# A nanobody against a four-helix bundle protein

## The starting interface

The starting design was a 123-residue nanobody (VHH), modelled against the helices and a short loop of a four-helix bundle protein from the Microgenomates group. All structures and changes in binding described here were computed by a predictive model, with nothing measured at the bench.

Target sequence: MYNLEKRLEKFFERIIKLCKKCPITPITKRIIPQLVASGGSVPANWAEATEAMSKKDFIKSTKICRKEAKESKVWLKGLKIAVNSSDPEFDLLIQEANELTYILTSILTKTDTK

Starting nanobody: EVQLVESGGGLVQPGGSLTLSCAASGFAVSINVMAWYRQAPGKKRELVAGILDDGTTRYMDSVKGRFTISRDNAKNSVYLQMNSLRAEDTAVYYCATRILILIGGRRTYQVLWGQGTLVTVSS

Predicted structure:
Amino acid sequence: MYNLEKRLEKFFERIIKLCKKCPITPITKRIIPQLVASGGSVPANWAEATEAMSKKDFIKSTKICRKEAKESKVWLKGLKIAVNSSDPEFDLLIQEANELTYILTSILTKTDTK
Amino acid sequence: EVQLVESGGGLVQPGGSLTLSCAASGFAVSINVMAWYRQAPGKKRELVAGILDDGTTRYMDSVKGRFTISRDNAKNSVYLQMNSLRAEDTAVYYCATRILILIGGRRTYQVLWGQGTLVTVSS
């Protein structure tokens, strides 16, 4: 993978595009803002991590990045149910959230052994 | 007019290989997310692999390293190369996408599915 920053930004862009296609209902009106917030927090916290002034701050921001990727998966699953959609992008984004969580965990493990 | 047609399913022994094809008509595979799903008897349909409009591929953990999704824009087709097949890979395999269409002048996204192709892995 060439650039984690670009991959995380793409994750957020894909979430935005998916949300734009979803019907606005009483249920989706509550889920969509949460998903957009968590999805955007992923690249935002990575940007913060790459500018960290200390190892402690890097670890903190990276853990938040991972937490937000995990949270995005929860909202994606909820949104998929709420719209009752078989759009492949739901499943592909859920898998991407899993992969991002794994990548961020690996980074944290390597940082702890330094 | 707009459709997906899967082919290439069949009976294969464990450890064998098979290539599935998904031919698209009425829209371009190059500008759409394309995915393979499978459904084993009595189970829910599950994602196997996807290829994004930028060519990025993604795989479920159960098939990583064994399956490869690819796209041939000239043939307007998507392929799933399946290697090291196992009994648990037995399923009907479906190609799926989301396309943008105009209904009454409005842009509407529509999910398309093929009819499926059966893959049986048996000794």

Residues are numbered sequentially along each chain, without an antibody numbering scheme.

Much of the binding surface came from the nanobody's framework. Y37 and L47, with A35 of CDR1, covered target P88, D91 and L92, and Y37 hydrogen-bonded to D91. Binder M60 lay against target Q95, and binder K64 formed a salt bridge with target E99. In CDR2, L52 rested on target R14, while D54 and R58 paired with target K10 and E96, respectively. In CDR3, R98 formed a salt bridge with target D87 and, like Y109, leaned on target K21. Binder V111 and W113 sat against S86 in the target's loop.

## The three CDRs and their flanks

The first candidate combined V33D, Y59I and R98L, and its predicted affinity fell sharply. V33 in CDR1 had grazed target E89 and L92, Y59 in CDR2 had grazed Q95 and E99, and R98 had paired with D87. The candidate could not be placed reliably on the target, so its new contacts were unknown. An aspartate near acidic E89, or a leucine unable to hydrogen-bond to D87, may have been unfavorable, but the effects could not be separated.

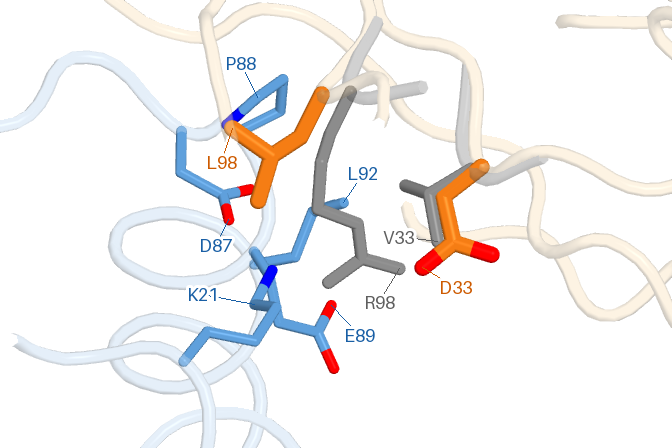
R98L and V33D overlaid on the earlier pose, with old side chains in gray, new ones in orange and target K21, D87, P88, E89 and L92 in blue. Here and below, any dashes link polar atoms that lie close in one sampled model; the text goes by what most predictions agree on, which may be fewer bonds.

With Y59N alone, predicted binding was essentially unchanged. The tyrosine had only brushed target Q95 and E99, and the smaller asparagine still brushed E99. The aromatic ring apparently contributed little, and the starting design remained the current lead.

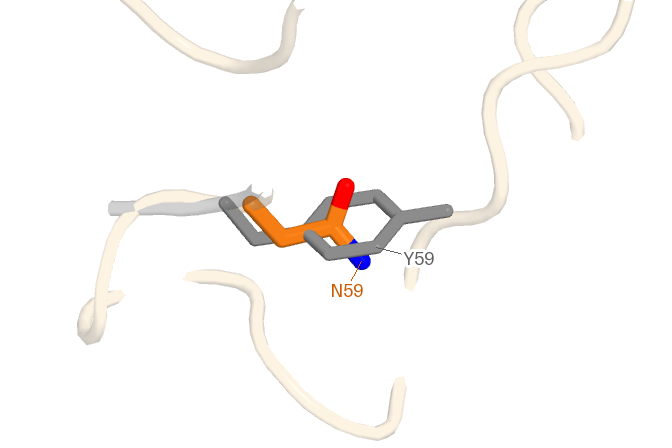
Y59N, with no target residue near enough to be drawn.

T97V, at the base of CDR3, greatly reduced predicted binding. The threonine had made only glancing contact with target P88, and the valine version had no dependable pose. Valine is similar in size but has a methyl in place of the hydroxyl, so that hydroxyl may have helped to shape the loop. The target contacts alone did not explain so large a loss.

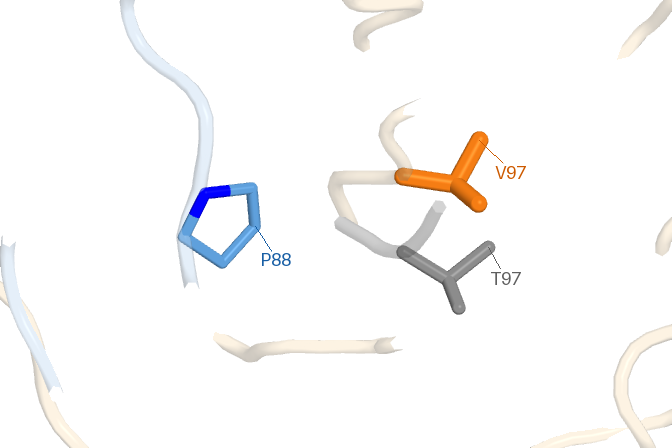
T97V beside target P88.

The next candidate carried D53E in CDR2, and predicted affinity rose. Neither aspartate nor glutamate kept a steady contact with the target, but nearby binder T56 gained a hydrogen bond to target K10. Lengthening the side chain while keeping its charge may have let CDR2 settle more favorably against that lysine. This candidate became the current lead.

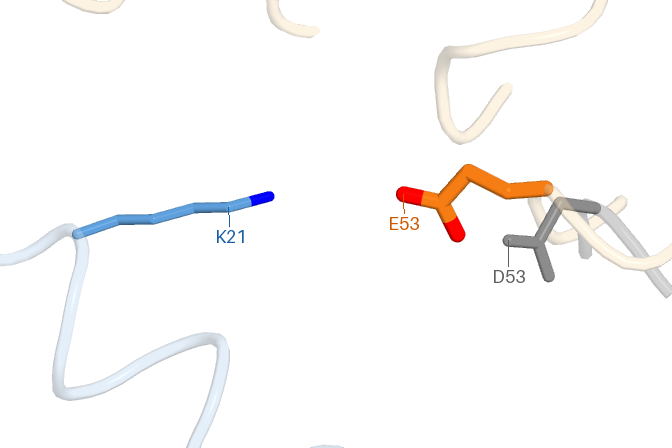
D53E, shown with target K21.

## The charged contacts of CDR2 and CDR3

Combining D54G, R58G and R98K brought a steep fall in predicted affinity. The original residues had formed salt bridges with target K10, E96 and D87, respectively, and no trustworthy complex emerged after the edits. Glycine removes the side chain and loosens the backbone, while lysine keeps arginine's charge without its broad hydrogen-bonding group. Any of these changes could have contributed.

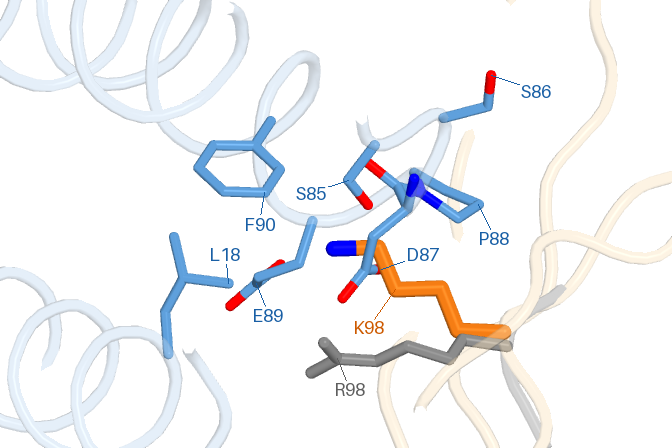
R98K overlaid on the earlier pose, near target L18 and the stretch from S85 to F90.

Predicted binding was also much reduced by R58I, T97Y and R98Q together. Neutral replacements could not preserve the arginines' salt bridges to target E96 and D87, and tyrosine added a large ring where threonine had just reached target P88. Lost charge pairing and crowding were both plausible causes, though the modelled placement was too uncertain to distinguish them.

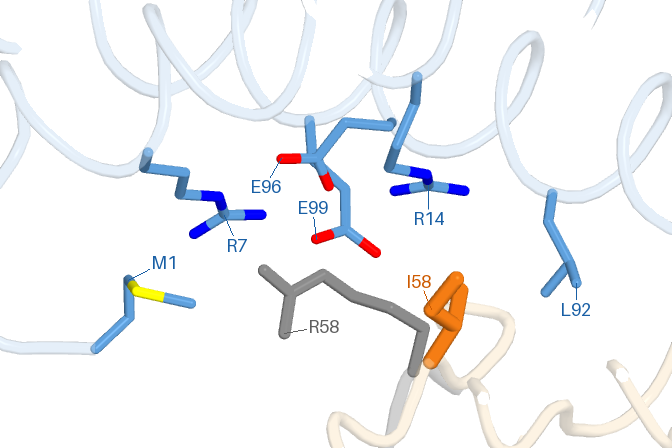
R58I overlaid on the earlier pose, among target residues including R7, R14, E96 and E99.

For the candidate bearing R58D, R98S and V111T, predicted affinity dropped far below that of the current lead. Position 58 now had the same charge as its former partner, target E96. Serine replaced the arginine paired with target D87, and threonine added a hydroxyl where valine had lain against target S86 and D87. Repulsion from E96 was one possible cause, but with no reliable pose and several edits, none could be singled out.

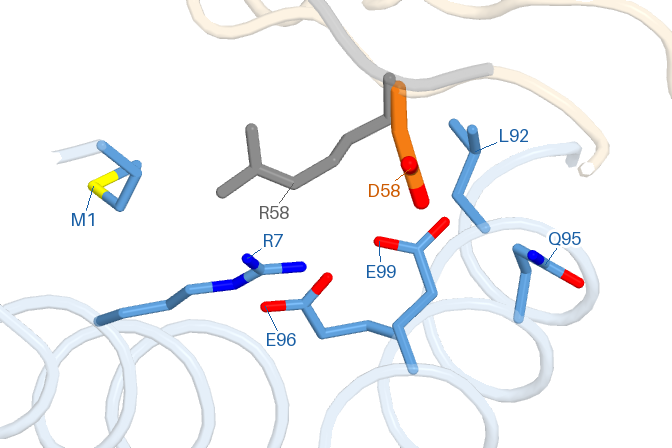
R58D overlaid on the earlier pose, with target residues including R7, Q95, E96 and E99.

R58N with V111A reduced predicted binding. R58 had paired with target E96 despite lying near the positive R7 and R14, whereas N58 only skimmed R14, L92, E96 and E99. A111 stayed against target S86 but no longer reached D87. Elsewhere, binder M60 came away from target Q95, and binder R98 exchanged its packing against K21 for packing against E89. The lost salt bridge and thinner packing probably outweighed any relief from repulsion.

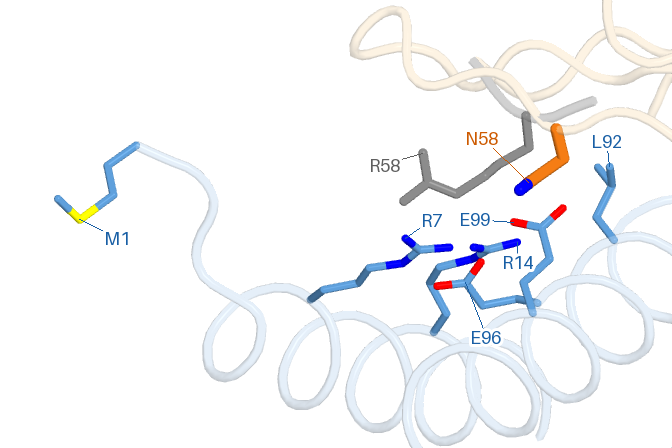
R58N among target residues including R7, R14, L92, E96 and E99.

## CDR3 and its surroundings

Y109R in CDR3 sent predicted affinity sharply down. The tyrosine had lain against target K21, and the arginine variant could not be confidently positioned. An aromatic ring suits both the hydrocarbon stem and the charged tip of a lysine, so the edit probably replaced a favorable contact with repulsion between positive charges.

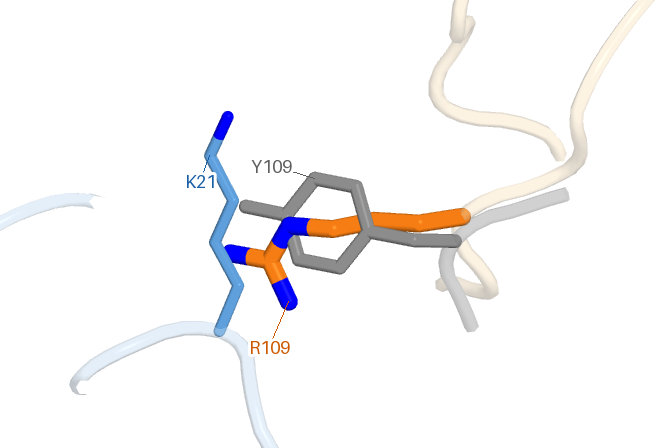
Y109R next to target K21.

When L52V was paired with V111Y, predicted binding was greatly reduced. Binder L52 had rested on target R14, and V111 on target S86 and D87. The shorter valine may have fallen short of R14, or the bulky tyrosine may have crowded the target loop. No convincing pose was available to support either reading.

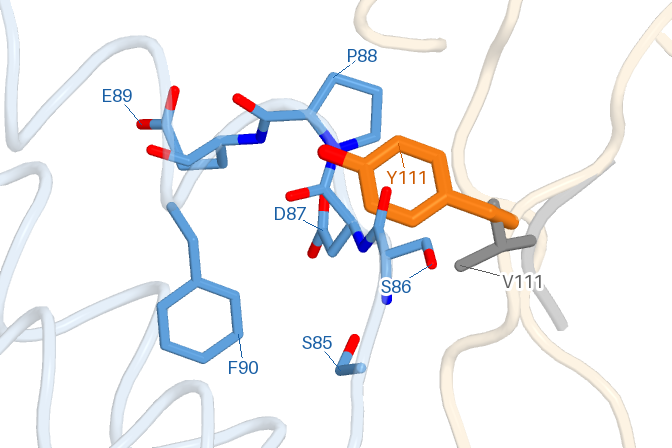
V111Y overlaid on the earlier pose, beside target residues S85 to F90.

T108V left predicted binding about the same. Neither side chain at this CDR3 position engaged the target consistently, and the edit was not kept. The same exchange had been very costly at position 97, a reminder that the effect of a substitution depends on its setting.

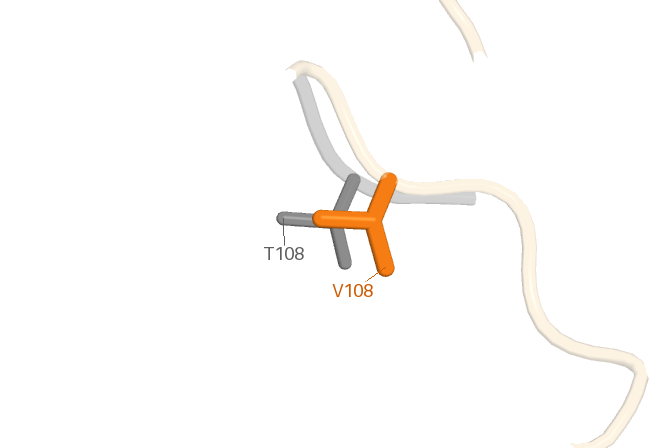
T108V, with no target residue within drawing distance.

The reversion E53D was next combined with R98E, and predicted affinity fell a long way. Undoing the earlier gain at position 53 presumably cost something. In addition, glutamate brought negative charge to a position that had faced acidic target D87. Repulsion there was a reasonable inference, although the candidate's own contacts could not be established.

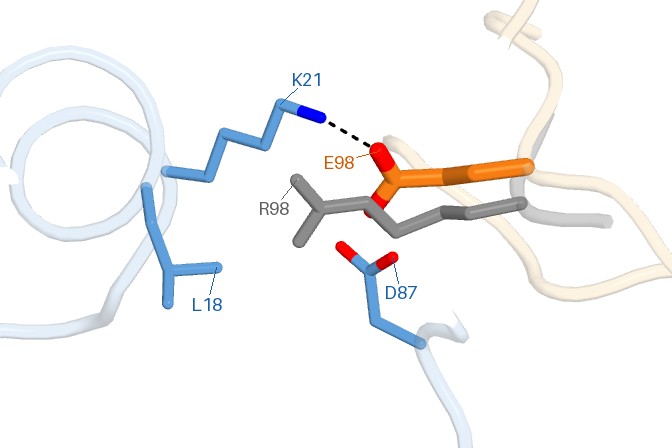
R98E with target L18, K21 and D87.

A large reduction in predicted binding followed R98K and V111H. Both original residues had touched target D87, and V111 had also touched S86, but the edited nanobody found no well-defined placement. Keeping a positive charge at position 98 was evidently insufficient in this combination. Lysine's different geometry or the bulk of histidine's ring may have fitted the target loop poorly.

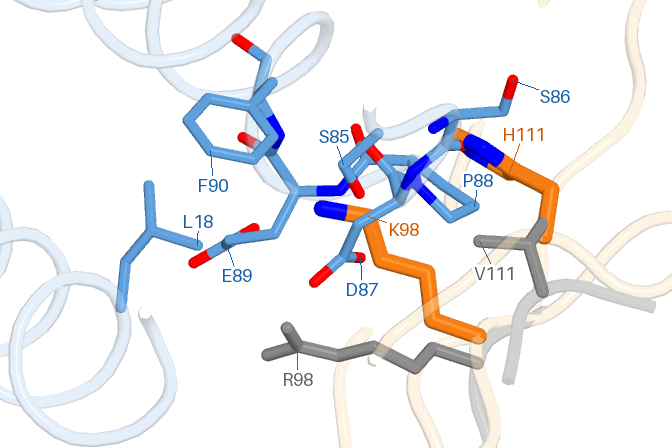
R98K and V111H overlaid on the earlier pose, near target L18 and S85 to F90.

## CDR3 against the target loop

R98S together with I101L greatly improved predicted binding. S98 gave up the salt bridge to target D87 but still touched that residue and hydrogen-bonded to it, and it placed no positive charge beside target K21. Position 101 had no steady target contact as either isoleucine or leucine. Relief of repulsion and a change in CDR3 shape were both possible, and neither edit could be credited alone, especially as R98S had appeared in an earlier, much poorer combination. Both edits passed into the current lead, alongside D53E.

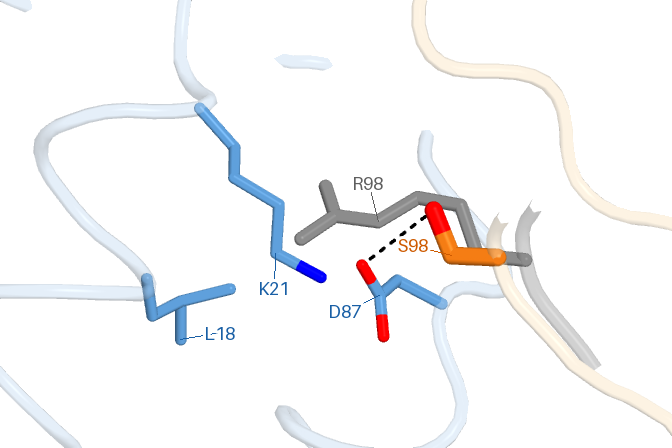
R98S with target L18, K21 and D87.

With S98R, I99P and V111D, predicted affinity rose further. The restored arginine regained its salt bridge to target D87 and now hydrogen-bonded to target S85 and the backbone of K21, without the earlier close approach of like charges. Where V111 had simply packed against the loop, D111 hydrogen-bonded to target S85 and S86, including the S86 backbone. Binder W113 also gained a hydrogen bond to S86.

A carboxylate is well suited to accepting hydrogen bonds from serine hydroxyls and from backbone amides exposed in a loop. P99 made no lasting target contact, but its rigid ring may have helped to orient its neighbor R98. The three edits were carried forward together.

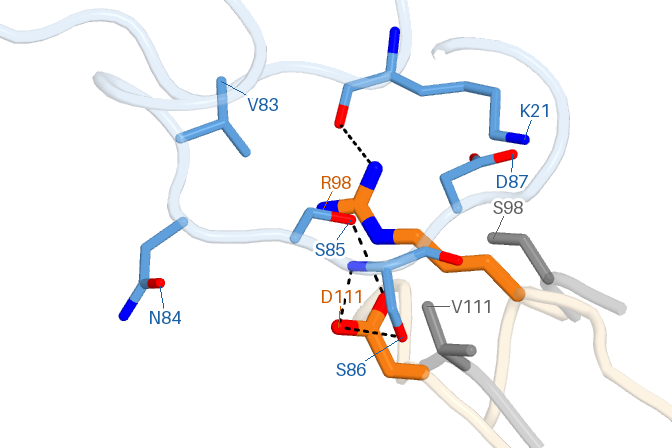
S98R and V111D with target K21 and residues V83 to D87.

D111G, made on this new lead, caused a large fall in predicted affinity. Glycine scarcely reached target S86, the aspartate's hydrogen bonds to S85 and S86 were gone, and binder W113 lost its bond to S86 as well. As a single edit, this showed that the lead depended on D111 in the model, probably through its polar contacts, although glycine's flexibility may have added to the loss.

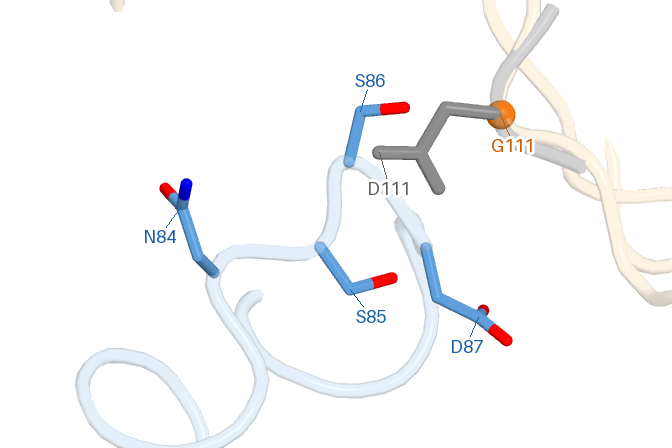
D111G beside target N84, S85, S86 and D87.

Predicted binding was reduced by D111T, though less severely. Threonine stayed in contact with target S86 but reproduced none of the aspartate's hydrogen bonds. The bonds from binder R98 to the target K21 backbone and from binder W113 to target S86 also disappeared. Packing seemed to preserve part of what glycine had lost, but a hydroxyl did not stand in for the carboxylate, and D111 was retained.

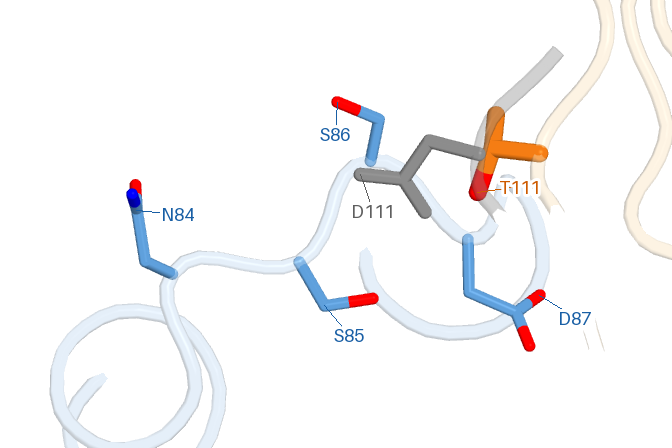
D111T beside the target loop from N84 to D87.

## The interface as a whole

The best design overall was the candidate produced by S98R, I99P and V111D. It differed from the start by D53E, I99P, I101L and V111D, with position 98 back at arginine. Its predicted binding was greatly improved over the starting design, and its interface was modelled with confidence.

Final nanobody: EVQLVESGGGLVQPGGSLTLSCAASGFAVSINVMAWYRQAPGKKRELVAGILEDGTTRYMDSVKGRFTISRDNAKNSVYLQMNSLRAEDTAVYYCATRPLLLIGGRRTYQDLWGQGTLVTVSS

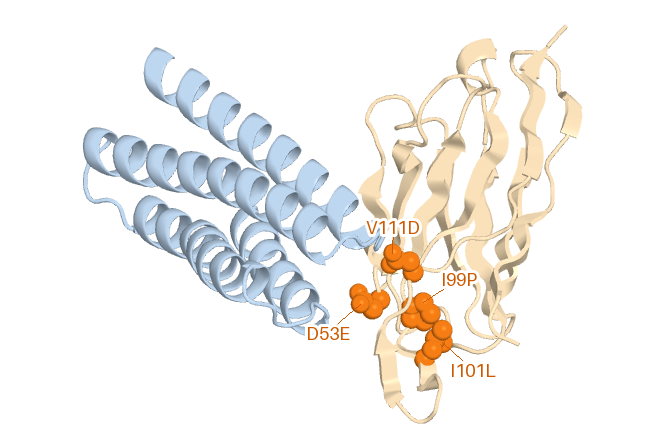
The final complex, with the target in pale blue, the binder in pale orange and side chains that differ from the start as orange spheres.

The predictions favored a binder that met the target's S85–D87 loop with hydrogen bonds. The clearest preference was for aspartate at binder position 111, accompanied by W113 and a hydrogen-bond donor at 98 facing target D87. Arginine and serine each filled that role in a leading design. Single edits also supported tyrosine at 109 against target K21, threonine at 97 and glutamate at 53, whereas P99 and L101 were favored only as parts of combinations.

Along the helices, the preferred design matched charges, with binder D54 facing target K10, R58 facing E96 and K64 facing E99. Binder A35, Y37, L47, L52 and M60 supplied largely nonpolar packing, although none of these helix-facing residues was tested alone. Positions 59 and 108 tolerated the single edits tried. The predictions argued against arginine at 109, valine at 97, and glycine or threonine in place of D111. Less certainly, since the evidence came from combined edits, they disfavored acidic residues at 58 or 98, loss of the salt bridge to target E96, and bulky rings at 111.